The target was a DUF4168 domain-containing protein from Spiribacter, and the starting design was a 94-residue helical minibinder.

Target sequence: MSLSLAALMAASMTAGAQSDGGTDFSDDQIDQFVEAQNEVMEIRNEYVQRIESTEDREEAMALEQEGNEMMVEAVEDTGLNVDTYSSIAQAASENPELAERIQSMMD

Starting design: MIEKLKKLIEKLKEVIIEAIKKNPLKLSEEQKKKIEEFEKAVKKLLEEASEEERKEIRRELRKLLKEVIGAANNPPPPPALILRVVRVIRELLQ

Co-folded model of the target and the binder:
């Protein structure tokens, strides 16, 4: 029996209610994270569509590389470094209260 | 043959889930290798498959592609990993 990707992600979040992934982040860092994540998600959605619609292998590889570079730049433009962005994302995956706060800020 | 494909798909999904916890923006070399192993194994299945089996394999790959593109937003899968997996699945469908 094969589990869907959505079911695996939902099960991971429920099982991931492990205590103590929380690190105190400043309100400014959380604001920067939300801004970065909005931009990163926008870039991802655009490049998924472009990669999906291209038939040229070399173009698809170039689009993947370009998308990845743009996402790193988007994070850095907010004032976060990639490591801090990653730390906040990891904390949110382990802390439902932080995840809910971040999601409420992302429209 | 389809059972082998389903096991390969489960392994790929585990890579995606594990990556959520480690590096949300960049692919690690380990992740790149696991995605390459998936691609090679599925190509081998496609080469060995009958015409009917190829149709079934492609149907499962299109299903997986839809799941990857529509993955839940909380937490979202790592974007770099998603771009790589989408590209690989599209190449396998060609």
């Amino acid at each position: 029996m094969s589990l869907s990707l959505a079911a695996l992600m939902a099960a991971s979040m429920t099982a991931g209610a492990q205590s103590d992934g929380g690190t105190d982040f400043s309100d400014d860092q959380i604001d920067q994270f939300v801004e970065a994540q909005n931009e990163v998600m926008e870039i991802r959605n655009e490049y998924v569509q472009r990669i999906e619609s291209t038939e040229d292998r070399e173009e698809a590889m170039a689009l993947e590389q370009e998308g990845n570079e743009m996402m790193v730049e988007a994070v850095e433009d907010t004032g976060l470094n990639v490591d801090t962005y990653s730390s906040i994302a990891q904390a949110a995956s382990e802390n439902p209260e932080l995840a809910e706060r971040i999601q409420s800020m992302m429209d | 043959m389809i059972e082998k494909l389903k096991k390969l798909i489960e392994k790929l999904k585990e890579v995606i889930i594990e990556a959520i916890k480690k590096n949300p923006l960049k692919l690690s070399e380990e992740q790149k290798k696991k995605i390459e192993e998936f691609e090679k194994a599925v190509k081998k299945l496609l080469e060995e498959a009958s015409e009917e089996e190829r149709k079934e394999i492609r149907r499962e790959l299109r299903k997986l592609l839809k799941e990857v593109i529509g993955a839940a937003n909380n937490p979202p899968p790592p974007p770099a990993l998603i771009l790589r997996v989408v590209r690989v699945i599209r190449e396998l469908l060609q």

The binder laid its fourth helix against the target's helices. Binder P79 and L83 met a largely nonpolar surface running from target V40 and M71 to V48 and I51, while binder R84 and R87 formed salt bridges with target E64. From a loop, binder L25 reached a second patch around target V82 and Y85. All structures and binding effects here were computed with a model, and none was measured. Mutations always refer to the binder.

The first mutant was E67K/E91F/Q94M. E67 had no steady contact, E91 lay against target R57, and Q94 hydrogen-bonded to the backbone of target E55. Predicted binding was probably indistinguishable from the start. F91 spread over target R57, A60 and M61, and M94 rested on target E55 and R57. The added packing may only have offset the lost hydrogen bond.

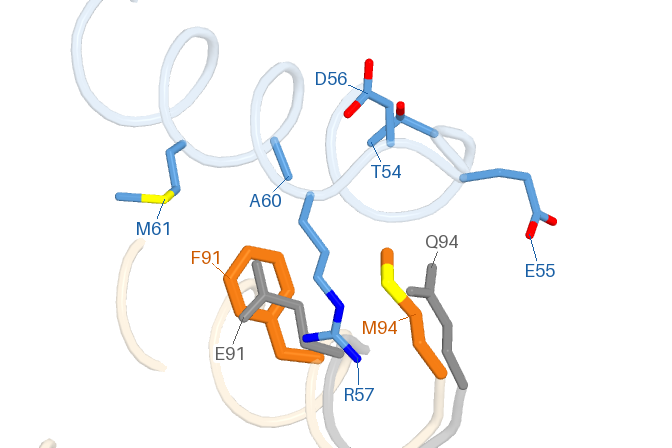
E91F and Q94M near target E55, R57, A60 and M61, with old side chains gray, new ones orange and target residues blue. Dashes in these pictures mark polar contacts in a single prediction; only those that persist from model to model count as bonds in the text.

In L25S/R90K, L25 had covered target V40, V75, V82 and Y85, and R90 had bonded to the backbone of target E52. Binding was predicted to drop sharply. K90 kept that bond, but S25 reached only target V82. The likelier cause was therefore the small, polar serine, which left a hydrophobic patch mostly uncovered.

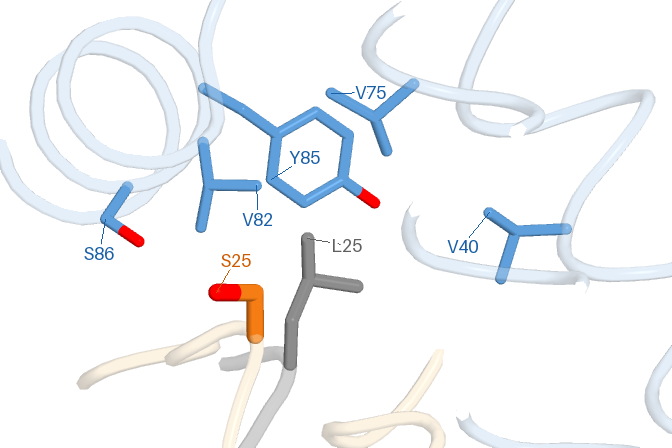
L25S beside target V40, V75, V82 and Y85.

P24V/K26L/P79Q changed P24, which rested on target A89; K26, which grazed target V72; and P79, which sat against target V40, R44 and M71. The computed outcome was a steep decline. V24 lost its contact, although L26 packed on target V72 and Q79 added a hydrogen bond to target R44. Removing two prolines may have loosened the backbone, or glutamine may have been too long for its site.

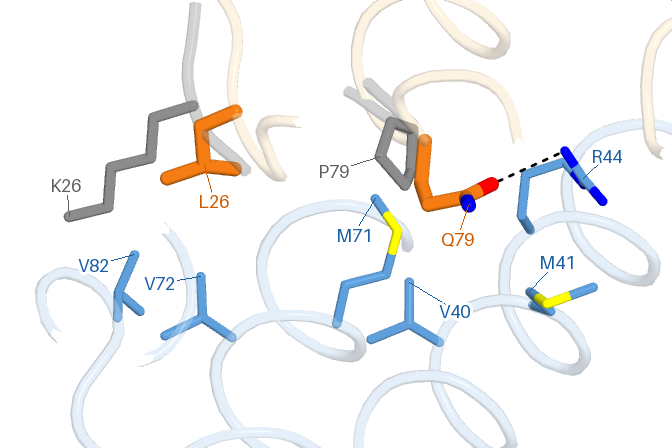
P79Q and K26L with target V40, R44, M71 and V72.

K26V/N74L/P79F altered K26 and P79 again, along with N74, which had no steady partner. Modelled binding deteriorated greatly. F79 added target M41 to its neighbors and L74 found target M9, but binder L25, P76 and I82 lost their contacts with target V40, M41 and R44, respectively. The large ring may have displaced the surrounding interface.

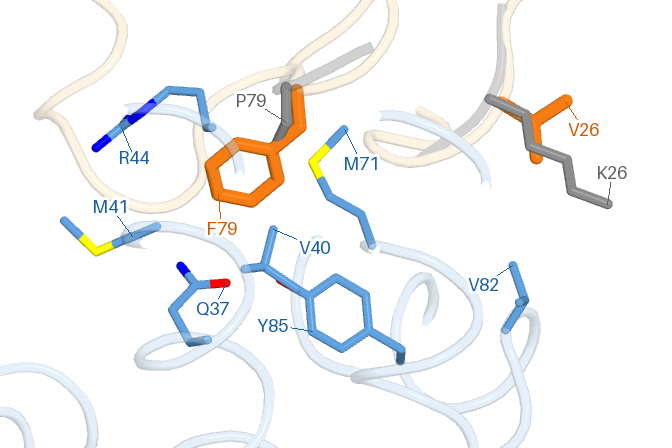
P79F and K26V near target V40, M41, R44, M71 and V82.

P77I/P79F paired the same phenylalanine with a change at P77, which only brushed target R44. Per the model, this probably lowered affinity. I77 met target M9 and F79 reached target Y85, yet binder L25, P76 and I82 lost the same contacts as before. The repetition pointed toward the shared P79F.

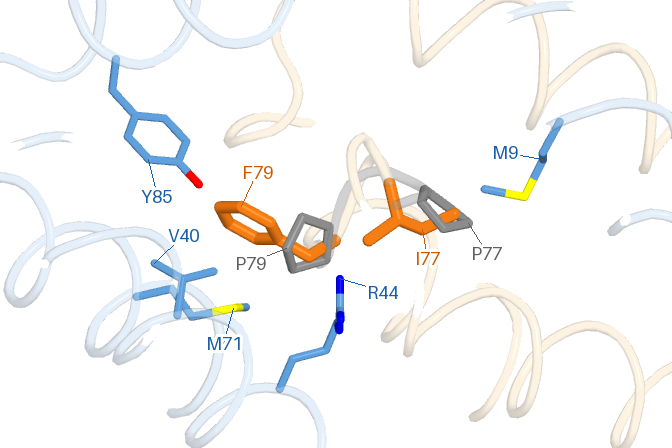
P79F and P77I among target M9, V40, R44, M71 and Y85.

L25M/N73I replaced the leucine on the hydrophobic patch and an asparagine at the fringe of target R44. Affinity was estimated to be close to that of the starting design. I73 had no steady contact, while M25 covered target M71, V72, V75, V82 and Y85. Unlike serine, a long nonpolar side chain seemed able to stand in for leucine.

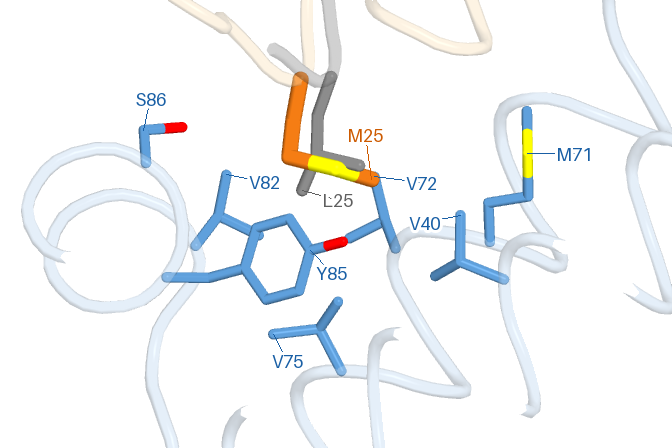
L25M against target M71, V72, V75, V82 and Y85.

N23D/P79D/A80P changed the proline beside target R44 and two residues with glancing contacts, N23 near target S86 and A80 near target N68 and M71. It was predicted to bind more loosely. D23 hydrogen-bonded to target S86, P80 met target N68, and D79 formed a salt bridge with target R44, but binder L25 left target V40 and binder P76 left target M41. Stripping water from a charge beside nonpolar residues may have cost more than the bridge returned.

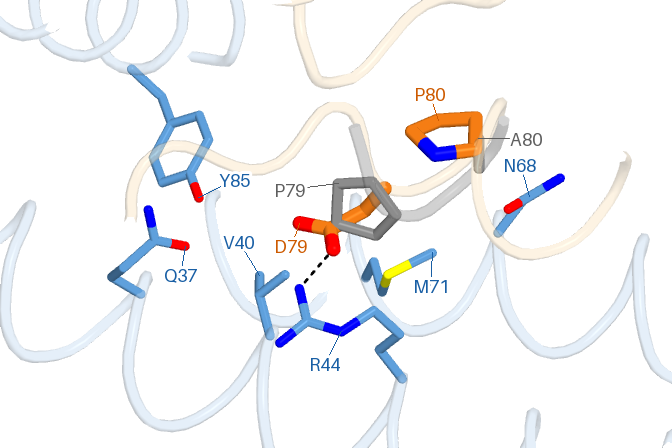
P79D and A80P near target V40, R44, N68 and M71.

In K13V/I82Y/R87M, K13 had no steady partner, I82 touched target R44, and R87 lay along target I51, A60 and M61 while pairing with target E64. Binding was expected to fall a long way. Y82 added target V48, but M87 gave up both the salt bridge and target I51. Arginine probably suited this spot because it offers a greasy stem and a charged tip, though the tyrosine may also have contributed to the loss.

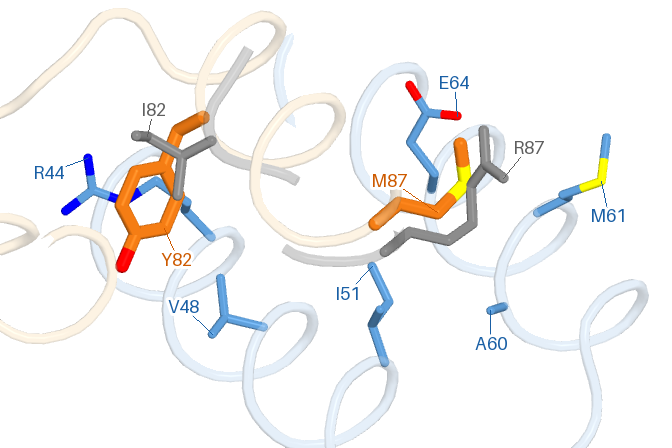
R87M and I82Y with target R44, V48, I51 and E64.

K13E/N74A/L83I combined two positions lacking steady contacts with L83, which nestled among target Y47, V48, I51 and G67. The predicted result was a large decline. I83 touched target R44, E64 and M71 instead. Isoleucine is as hydrophobic as leucine but branches nearer the backbone, so shape was the likely problem.

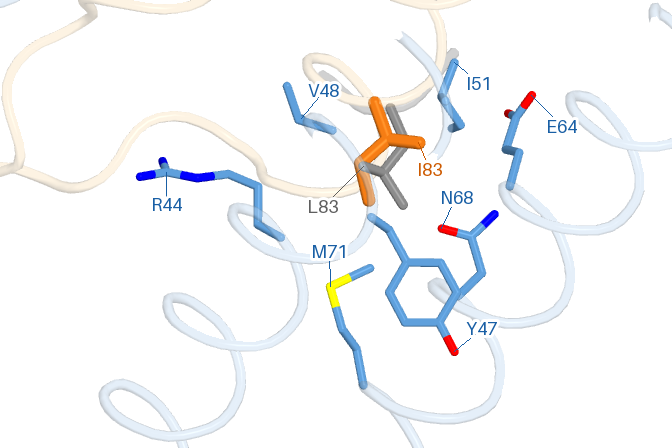
L83I amid target R44, Y47, V48, I51, E64 and M71.

P24E/A71V/R84K altered P24 on target A89, the unengaged A71, and R84, which paired with target E64. Computed binding weakened. K84 preserved the salt bridge and V71 reached target L5 and M9, but E24 only skimmed target S86, and binder L25 lost target Y85. As with P24V, the loop may have needed its proline to stay seated.

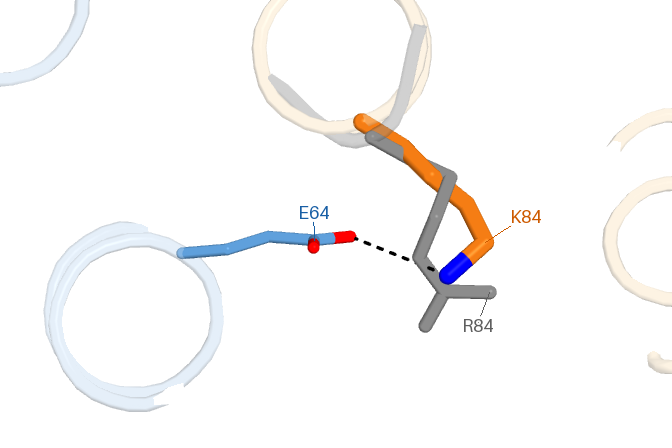
R84K beside target E64.

K32I/P77A/P79S changed K32, which had no steady contact, and the prolines that brushed (P77) or pressed against (P79) target R44. Per the model, affinity probably rose, and this became the best design so far. I32 remained unengaged. A77 packed on target R44, S79 hydrogen-bonded to it while still touching target M71, and the backbones of binder A72 and A77 bonded to it too. Small residues plausibly let the binder close around this arginine, though no mutation was tested alone.

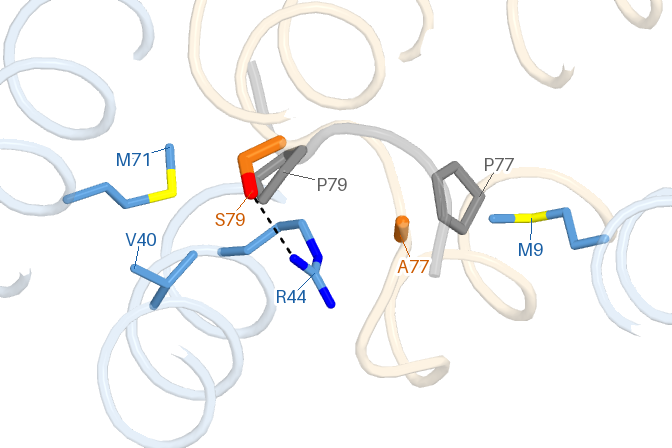
P79S and P77A near target R44 and M71.

On that new background came R58K/I69V/N73K. R58 had no steady partner, I69 touched target V48 and E52, and N73 hydrogen-bonded to target N45. Affinity was estimated to be higher, and all three mutations were carried forward. V69 kept only target V48, and K73 gave up the hydrogen bond. Elsewhere, binder L65 met target E52 and binder N23 gained target Q37 and A89, while other contacts disappeared. These exchanges did not clearly explain the gain.

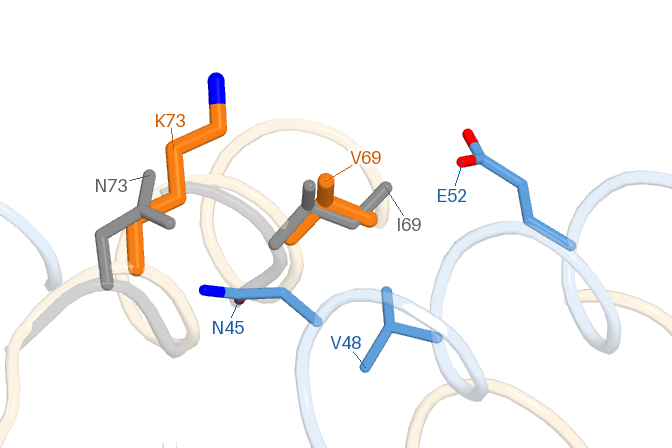
I69V and N73K near target N45, V48 and E52.

In E39K/P76I/A77Y, E39 was unengaged, P76 touched target M13, and A77 lay on target R44. The mutant was predicted to be looser than the best design so far. I76 and Y77 both reached target M9, but Y77 held target R44 only through its backbone, and K39 came near the like-charged target R57. Bulk in the loop and charge repulsion were both plausible causes.

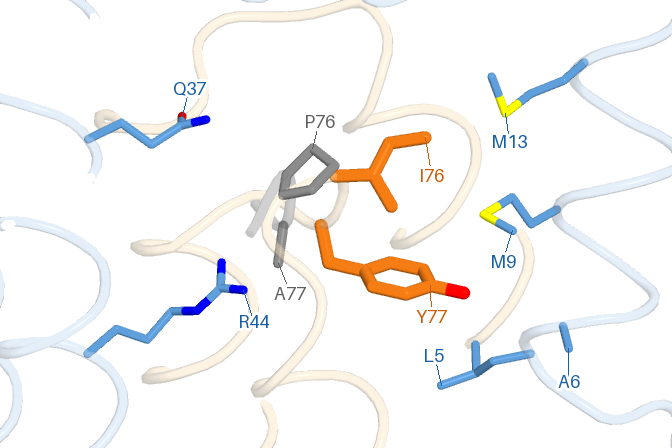
A77Y and P76I with target M9, M13 and R44.

K26E/A72L/S79F replaced K26, now resting on target V82, and two small residues bonded to target R44, A72 through its backbone and S79 while also touching target M71. Binding was expected to fall drastically. The model could not place the binder with confidence, so no new contacts could be read. Crowding around target R44 was a reasonable guess, in line with the earlier phenylalanine mutants.

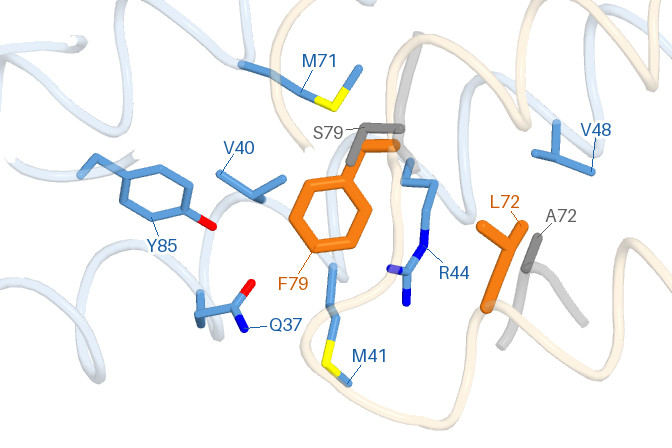
S79F and A72L with target V40, R44, V48 and M71.

K13L/I20P changed first-helix residues that had come to touch target L5 and M9, respectively. The computed outcome was essentially no change. L13 had no steady partner, and P20 merely grazed target Q90 and S93. The contacts they gave up with the target's N-terminal stretch apparently mattered little.

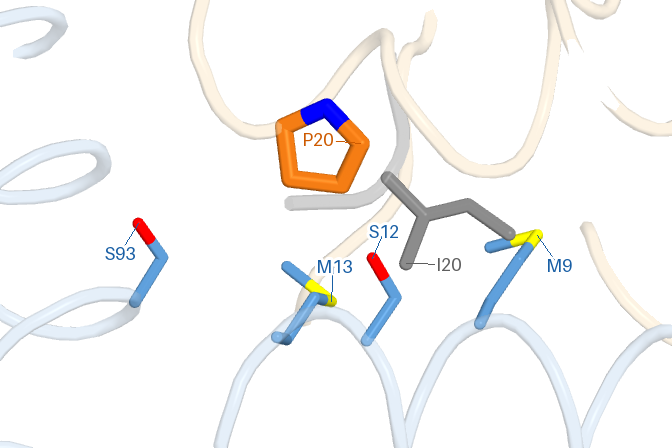
I20P near target M9, S12, M13 and S93.

In K22E/E91M, K22 had skimmed target A89 and Q90, and E91 had lain against target R57. Predicted binding improved, making this the best design so far. E22 stayed peripheral, M91 packed on target E55, R57 and A60, and binder N23 and P24 settled against target S86. Methionine may have suited the nonpolar parts of those side chains. However, the earlier E91F mutant had also added packing without a predicted gain, so K22E or the repositioned loop might share the credit.

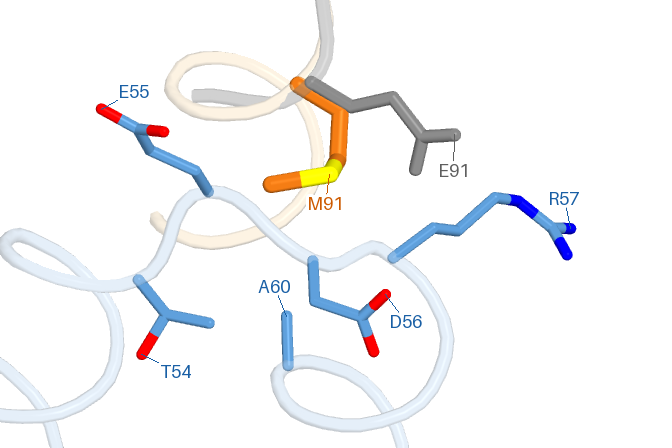
E91M beside target E55, R57 and A60.

L25V/S79D/L83A altered L25 on target V82 and Y85, S79 at target R44, and L83 in the pocket lined by target Y47, V48, I51, G67 and M71. Per the model, affinity probably fell steeply. V25 shifted off target Y85, and A83 hardly reached the pocket walls. D79 formed a salt bridge with target R44, but binder N74 and A77 lost hold of that arginine. The emptied pocket was a likely cause, and again an aspartate bridge did not rescue the mutant.

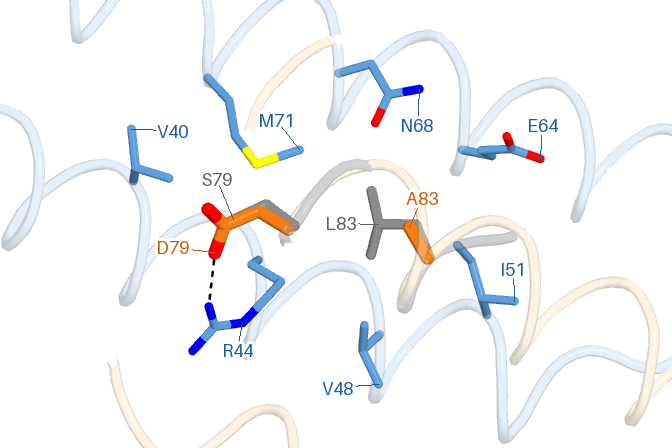
L83A and S79D with target R44, V48, I51 and M71.

L65V/A72G/A80M changed L65 on target E52, A72 on target R44, and A80 at the margin of target E64, N68 and M71. Its affinity was estimated to be lower. M80 met target N68, but V65 drew back from target E52, and G72 kept only its backbone bond. Binder N74 and A77 also lost target R44. Alanine's methyl group may have helped organize this site, where glycine offered too little and leucine perhaps too much.

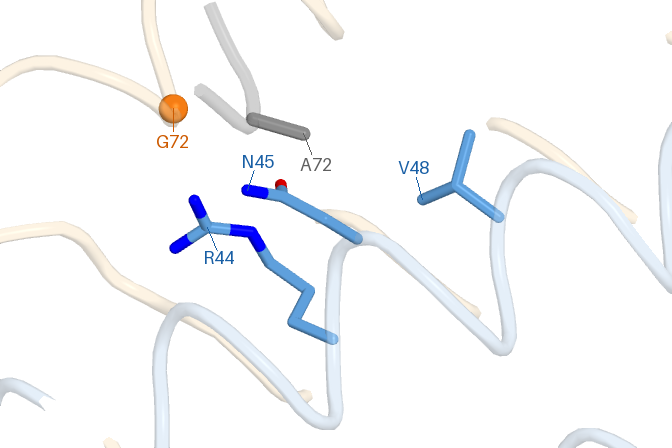
A72G near target R44, N45 and V48.

V69L/S79R replaced the valine on target V48 and the serine bonded to target R44. It was predicted to bind far more loosely. L69 still touched target V48, but R79 placed a positive charge beside target R44, and binder N74 lost its backbone bond there. Repulsion and excess length at position 79 were the likely reasons.

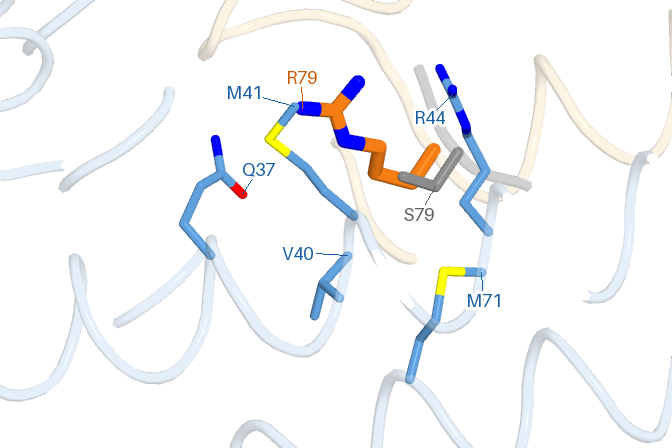
S79R near target V40, R44 and M71.

The best design overall was thus the K22E/E91M mutant, which also carried K32I/P77A/P79S and R58K/I69V/N73K. It was predicted to bind far better than the start, with a confidently modelled interface.

Final design: MIEKLKKLIEKLKEVIIEAIKENPLKLSEEQIKKIEEFEKAVKKLLEEASEEERKEIKRELRKLLKEVVGAAKNPPAPSALILRVVRVIRMLLQ

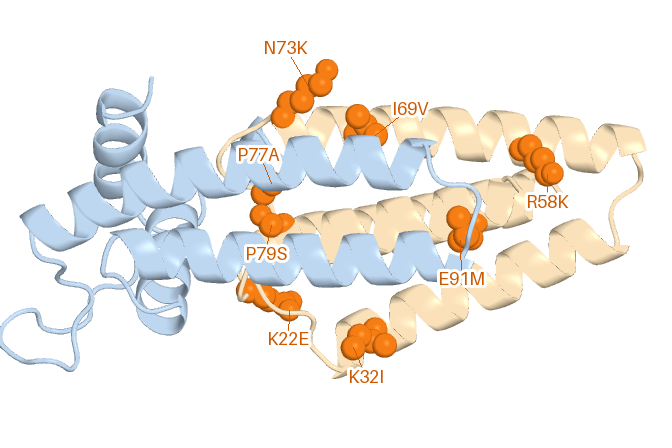
The final complex, with the target pale blue, the binder pale orange and side chains that differ from the start as orange spheres.

Although the mutations always came in groups, the predictions favored a consistent arrangement. Target R44 was best surrounded by small binder residues and hydrogen bonds, from A72, A77, S79 and the backbone of N74. The pocket at target Y47, V48 and I51 favored leucine at binder position 83. The patch at target V82 and Y85 favored leucine or methionine at position 25, with proline at 24. Target E64 was matched by positive charges at binder positions 84 and 87, while binder R90 and Q94 bonded to the target backbone from E52 to E55, and binder M91 packed nearby.

The predictions argued against bulky or charged residues at binder position 79, bulk at 72 or 77, shortening or reshaping L83, shrinking L25, and removing the charge at 87. Extra contacts with target L5 and M9 brought no consistent benefit, and new salt bridges to target R44 did not make up for disturbing the fit around it.